Our target is VapC, a bacterial ribonuclease. The site we are looking at is mostly helical and mixes hydrophobic side chains with acids and arginines.

Here is the target: MIFVDTSAFYAVLDRDDQVHAAAQSIWSRLLLTAQRSPLITSNYILVECLALLQARLGISAVRLFHDDVLPMIRLEWISPAEHMAAVQAVMAANRRGLSVVDCTSFALMRRLGLQQAFCFDGHFVEQGFSPLTSEHA

And here is our starting binder, an antibody Fv: VH: EVQLVESGGGLVQPGGSLRLSCAASGFTSNIIWIHWVRQAPGKGLEWVARILLSTGATRYADSVKGRFTISADTSKNTAYLQMNSLRAEDTAVYYCSRYNISIFSGLDVWGQGTLVTVSS VL: DIQMTQSPSSLSASVGDRVTITCRASQDIDKELAWYQQKPGKAPKLLIYSADILQSGVPSRFSGSRSGTDFTLTISSLQPEDFATYYCQQYYEYPWTFGQGTKVEIK

Co-folded model of the target and the binder:
């Protein structure tokens, strides 16, 4: 199973994004292999994506994401315990770039035993996860 | 090569039922959005319904809601359109087509169509 | 529901002519507009998606453009094989809707 982060959803949907070409390549391959490696995300990523897409790309991106992308994604719920642990991790780290949403994503991935993420956020590598890459070819 | 093939069309009386099939081949996964689009003789195109083969997520046009049911058999990469309580205005060629969400293009693969005639 | 209004309903043109078909959306649909070609007895064929992106394998004489809610399909030099009916379609929101079609006849 592959965890999908906000940074990946955004890069796929914004043709003008700096990493769009890489995101598009990875997205296309994931769709070809998804029956063996299902795509999963969290309800916190969902809320973050909807807010970001609306702010940056407008309601059209929200409709496309919600109506056409989300039905293929397995949605996992962040527990109250995971929420509180993520808040504590954020306050302890005291790093402006490390968000509560990131920390809930890491907690979810550990609970489910996930190793791979579709993301463009360096915090996943720092936490010992394996970001998918745009293949060399 | 990717292909969609419709089958199951025919002549049926008003109030009758008919089941259409859309068989997908050449696809490497079941992440396939299948859309049904119909065209009455000499008329334009009308969107009818959609299904995601992998999850069975569906949506229907208001004109068919409650009468038509779309389903999928993921083991066969096949979508089904069960049409009940058929009316004369349902007479059309029914196409199945694929929405390509890898690039978010419109309907880029189409079957050949299957004719449904609803007549006394 | 979003209404798609095509004009003209039909046209006649000669081989080599520049042909323009327009499609107006009843509300903002961003760039989520496709153009299809349908020849008699055949399924529709995708030409243009995202208003202006040419589908793979489609001749470069076809192009699309957008100005607000007005969309244009242009055939720069009409060929005999371009005799067909053309449809616009919005895929911005469900239900997806098509224009009524524009029949192109070659003189």

Every structure and binding change here is computed rather than measured, reflecting how a prediction rates each variant's interface. Numbering runs sequentially along each chain. Binder residues are labelled heavy or light, and unlabelled residues are the target's.

## Variant 1

We begin with heavy F104→Q, light K31→E and light Y92→I. The phenylalanine nestles among V12, L13, W27, L64 and V69, the lysine lies against R15, and the tyrosine meets S60 and R63.

When these are applied, predicted binding weakens sharply, so we keep the start. No reliable pose emerges. A polar amide in that hydrophobic patch is a plausible culprit, but we cannot separate the three replacements.

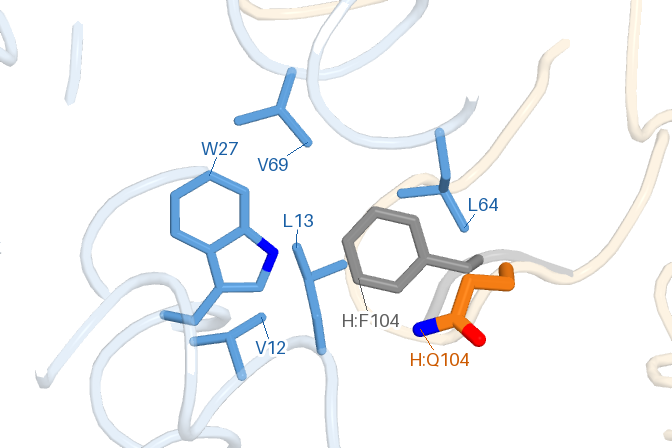
Heavy F104→Q is laid onto the earlier pose beside V12, L13, W27, L64 and V69, with the old side chain gray, the new orange and target residues blue. These views use one predicted model apiece and draw its polar contacts as dashes; some don't hold up in repeat predictions, and the text doesn't count them.

## Variant 2

Next come heavy I31→Y, heavy L52→S and heavy I103→G. The first position contacts A34 and M72, the second P71 and M72, and the third only grazes Q24.

With these applied, binding is expected to fall steeply, and the start stays. The pose is uncertain, though disturbing both hydrophobic neighbours of M72 could be costly, and glycine may loosen its loop.

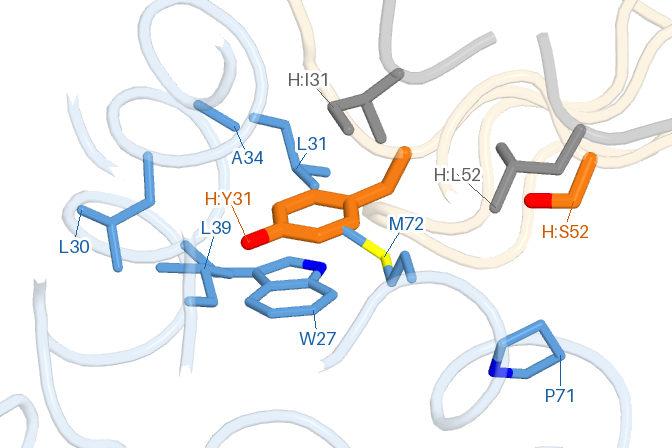
Heavy I31→Y and heavy L52→S are laid onto the earlier pose near L31, A34, P71 and M72.

## Variant 3

Now take light Y92→D alone, replacing the ring that rests on S60 and R63.

This makes predicted binding stronger, giving us a new running best. Aspartate hydrogen-bonds to S60 and forms a salt bridge with R63, so complementary charge probably helps. Elsewhere, light D52 and light I53 pick up R15, while some heavy-chain polar contacts with D68 and P71 disappear.

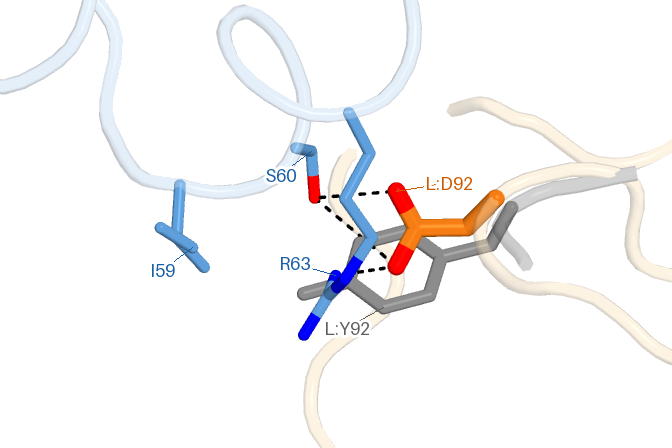
Light Y92→D appears with I59, S60 and R63.

## Variant 4

Light K31→L removes a positive charge lying against the similarly charged R15.

If it goes ahead, the running best is expected to be roughly matched, so we leave it out. Leucine still touches R15, but light I53 no longer does, perhaps offsetting any relief from repulsion.

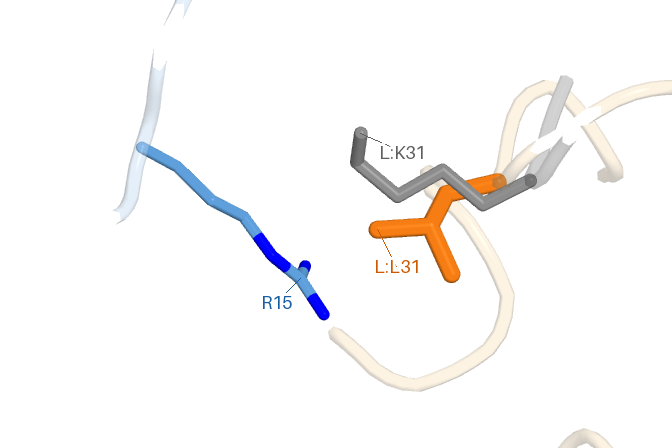
Light K31→L is shown beside R15.

## Variant 5

Consider heavy S29→L, light I53→L and light Y94→D. The serine hydrogen-bonds to the L31 backbone, the isoleucine touches R15, and the tyrosine leans on D67 while hydrogen-bonding to D68.

This variant is predicted to be strongly affinity-lowering, and we drop it. Without a trustworthy pose, we can only suspect that an acid beside D67 and D68 is repelled; the other replacements may contribute.

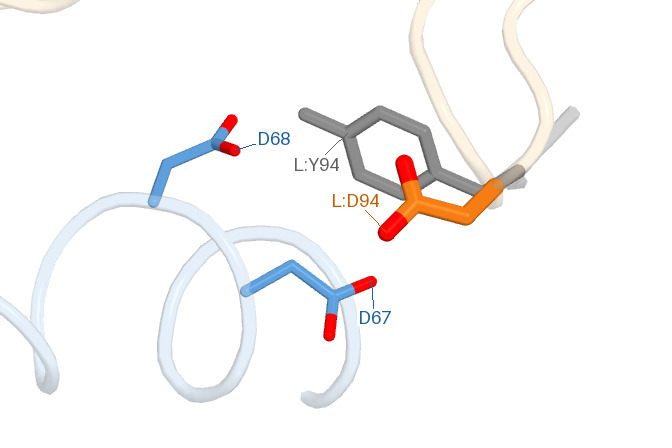
Light Y94→D is drawn with D67 and D68.

## Variant 6

Heavy F104→M replaces the ring now lying against V12, L13, L64 and V69.

Versus the running best, this is modelled as about an equally good binder, and phenylalanine stays. Methionine retains only L64, which suggests that a flexible hydrophobic chain can suffice here.

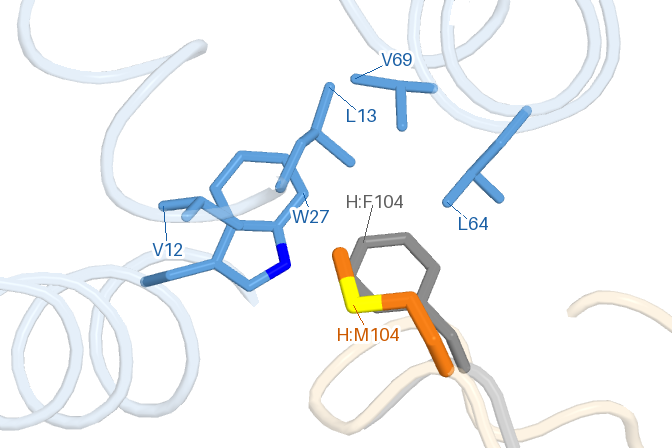
Heavy F104→M appears with V12, L13, W27, L64 and V69.

## Variant 7

Light S50→D puts an acid where serine just brushes R15.

When it is applied, predicted binding persists essentially unchanged, so we keep serine. A salt bridge to R15 does form, but may add little because light D52 already pairs with that arginine.

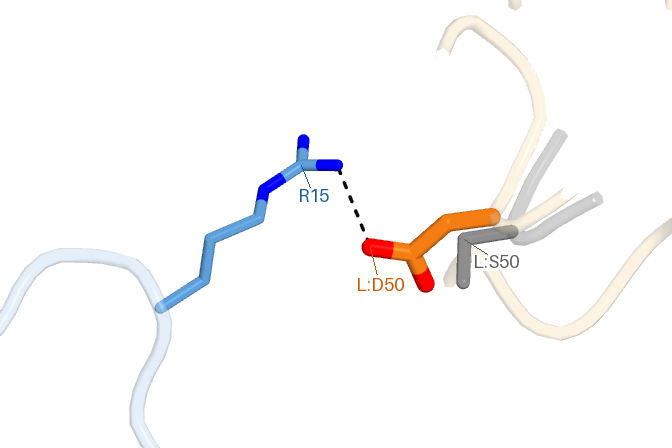
Light S50→D is shown with R15.

## Variant 8

Heavy Y99→K exchanges a ring resting on D68 for a positive charge.

With it applied, computed binding is roughly maintained, and tyrosine stays. Lysine forms a salt bridge with D68, but losses elsewhere, including the bridge from light D52 to R15, may cancel the benefit.

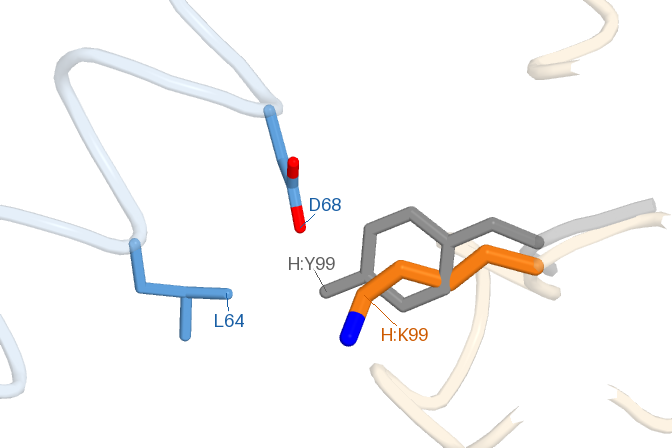
Heavy Y99→K appears beside L64 and D68.

## Variant 9

Now we combine heavy N30→D, heavy S102→A and light E32→M. The asparagine touches Q35. The serine touches S28 and hydrogen-bonds through its backbone to Q24. The glutamate has no stable target contact.

Together they make predicted binding stronger, and all three join the running best. The aspartate lies along L32 through Q35, hydrogen-bonds to the backbone of L31, A34 and Q35, and forms a salt bridge with R36. Alanine keeps S28 but loses the Q24 bond, methionine reaches L64, and heavy R50 regains its bridge to D68.

The aspartate's network is a tempting explanation, but trading an unengaged acid for a hydrophobic contact could matter too. No variant isolates either.

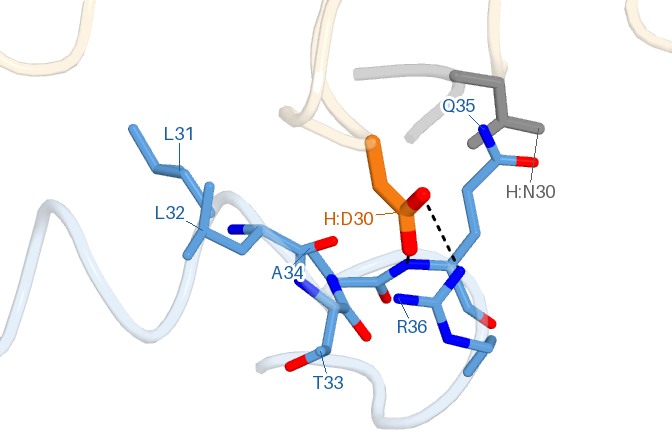
Heavy N30→D is shown along L31 through R36.

## Variant 10

Light D52→Y replaces the acid paired with R15.

If we make it, the prediction is a near tie with the running best, which we retain. Tyrosine finds no lasting contact, but light S50 and the heavy I103 backbone now hydrogen-bond to R15, possibly compensating.

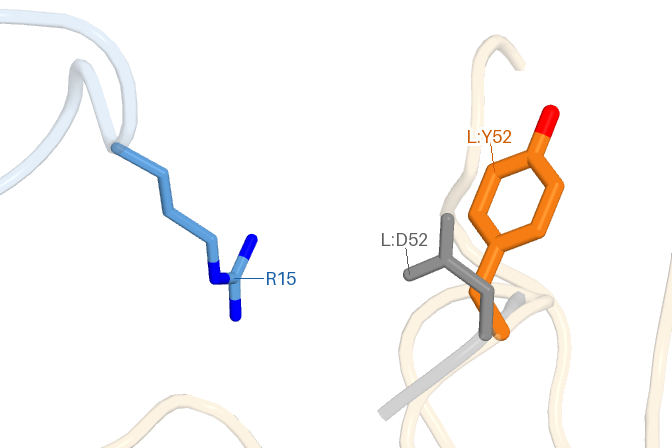
Light D52→Y is drawn with R15.

## Variant 11

Next are heavy Y99→M, heavy F104→I and light K31→R. The tyrosine currently hydrogen-bonds to D68, the phenylalanine occupies its hydrophobic patch, and the lysine touches R15.

This variant is computed to be affinity-lowering, so we discard it. Methionine loses D68, isoleucine keeps only L64, and arginine bridges to D16 while sitting near the positive R15. Heavy F104→M shed the same contacts without penalty, so that loss alone is an unlikely explanation. Isoleucine's branching, the missing D68 bond or charge repulsion might each contribute.

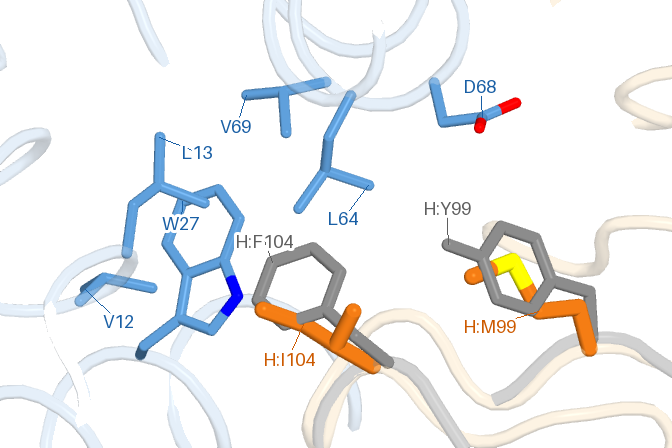
Heavy F104→I and heavy Y99→M appear with V12, L13, W27, L64, D68 and V69.

## Variant 12

Light S50→D returns on our updated design, where serine still only skims R15.

Versus the running best, it is predicted to bind about equally well and is not kept. Aspartate adds a salt bridge and a backbone hydrogen bond to R15, again suggesting that this arginine needs no extra partner.

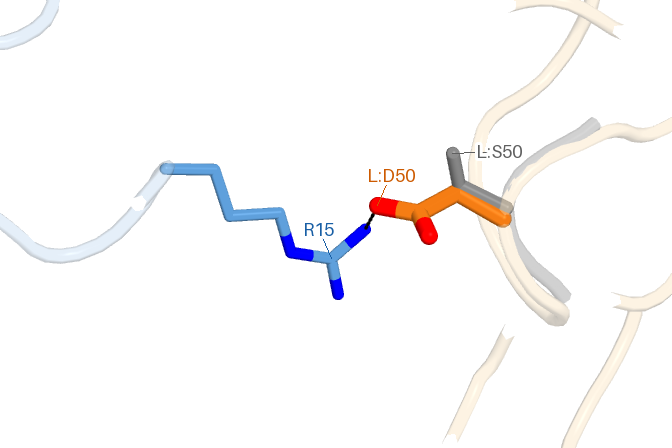
Light S50→D appears beside R15.

## Variant 13

Heavy S54→T adds a methyl group to a side chain touching Q35.

When it is applied, modelled binding holds about steady, and serine stays. Threonine keeps that contact, so the bulk seems tolerated, although heavy D30 loses a hydrogen bond to Q35 and heavy A102 leaves S28.

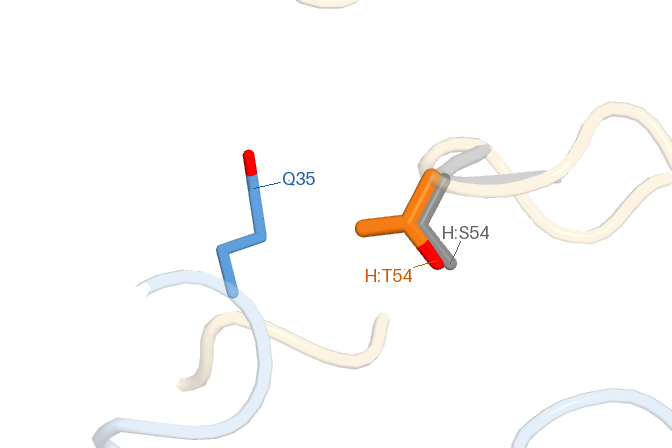
Heavy S54→T is shown with Q35.

## Variant 14

Heavy I103→F enlarges a residue that scarcely reaches Q24.

With it applied, expected binding is much the same, so isoleucine remains. The ring settles against Q24 and heavy I101 gains L31, but heavy A102 loses S28, perhaps an even trade.

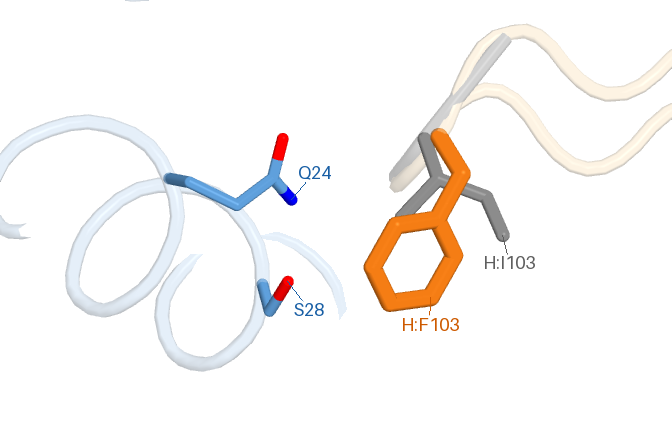
Heavy I103→F appears with Q24 and S28.

## Variant 15

Here we have heavy S29→N, heavy A102→L and light Y94→F. The serine bonds to the L31 backbone, the alanine touches S28, and the tyrosine contacts D67 and hydrogen-bonds to D68.

These make predicted binding little different, and none is kept. Asparagine adds T33 and R36, leucine adds Q24, L31 and L32, and phenylalanine holds D67 without the D68 bond. Heavy D30 meanwhile loses its contacts with L31 through T33, so gains and losses may balance.

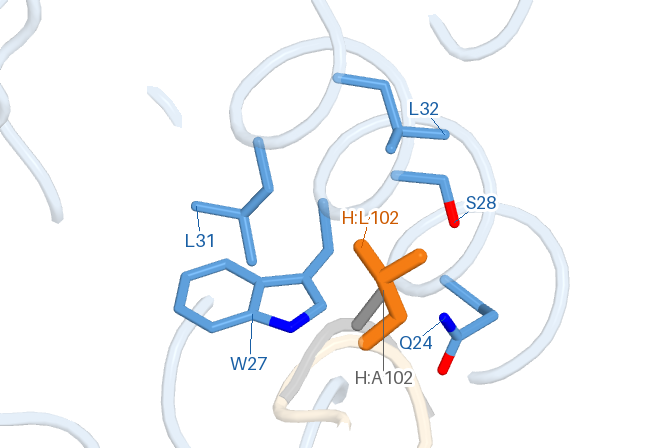
Heavy A102→L is drawn with Q24, W27, S28, L31 and L32.

## What this target wants

Our overall best carries light Y92→D, heavy N30→D, heavy S102→A and light E32→M, and is predicted to bind far better than the start, with a confidently modelled interface.

Here is its sequence: VH: EVQLVESGGGLVQPGGSLRLSCAASGFTSDIIWIHWVRQAPGKGLEWVARILLSTGATRYADSVKGRFTISADTSKNTAYLQMNSLRAEDTAVYYCSRYNIAIFSGLDVWGQGTLVTVSS VL: DIQMTQSPSSLSASVGDRVTITCRASQDIDKMLAWYQQKPGKAPKLLIYSADILQSGVPSRFSGSRSGTDFTLTISSLQPEDFATYYCQQYDEYPWTFGQGTKVEIK

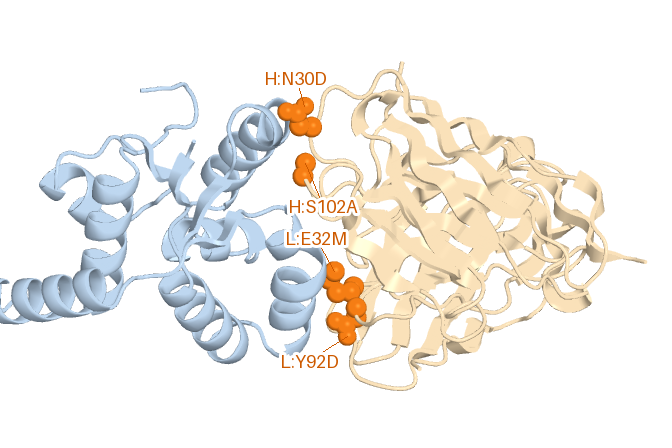
The whole final complex shows the target pale blue, the binder pale orange and the changed side chains as orange spheres.

So what do the predictions favor? The clearest case is an acid at light 92, facing S60 and R63. As a group, they also favor aspartate at heavy 30 near R36, alanine at heavy 102 and methionine at light 32 against L64.

The best design keeps hydrophobic side chains at heavy 31 and heavy 52 around M72, and phenylalanine at heavy 104, where methionine also serves. It meets D67 and D68 with arginines at heavy 50 and heavy 59, and aromatics at heavy 33, heavy 99 and light 94.

The predictions discourage a polar residue at heavy 104, an acid at light 94 and disruption around M72, although each warning comes from combined replacements. And they give no clear reward for extra salt bridges to R15 or D68, which already have partners.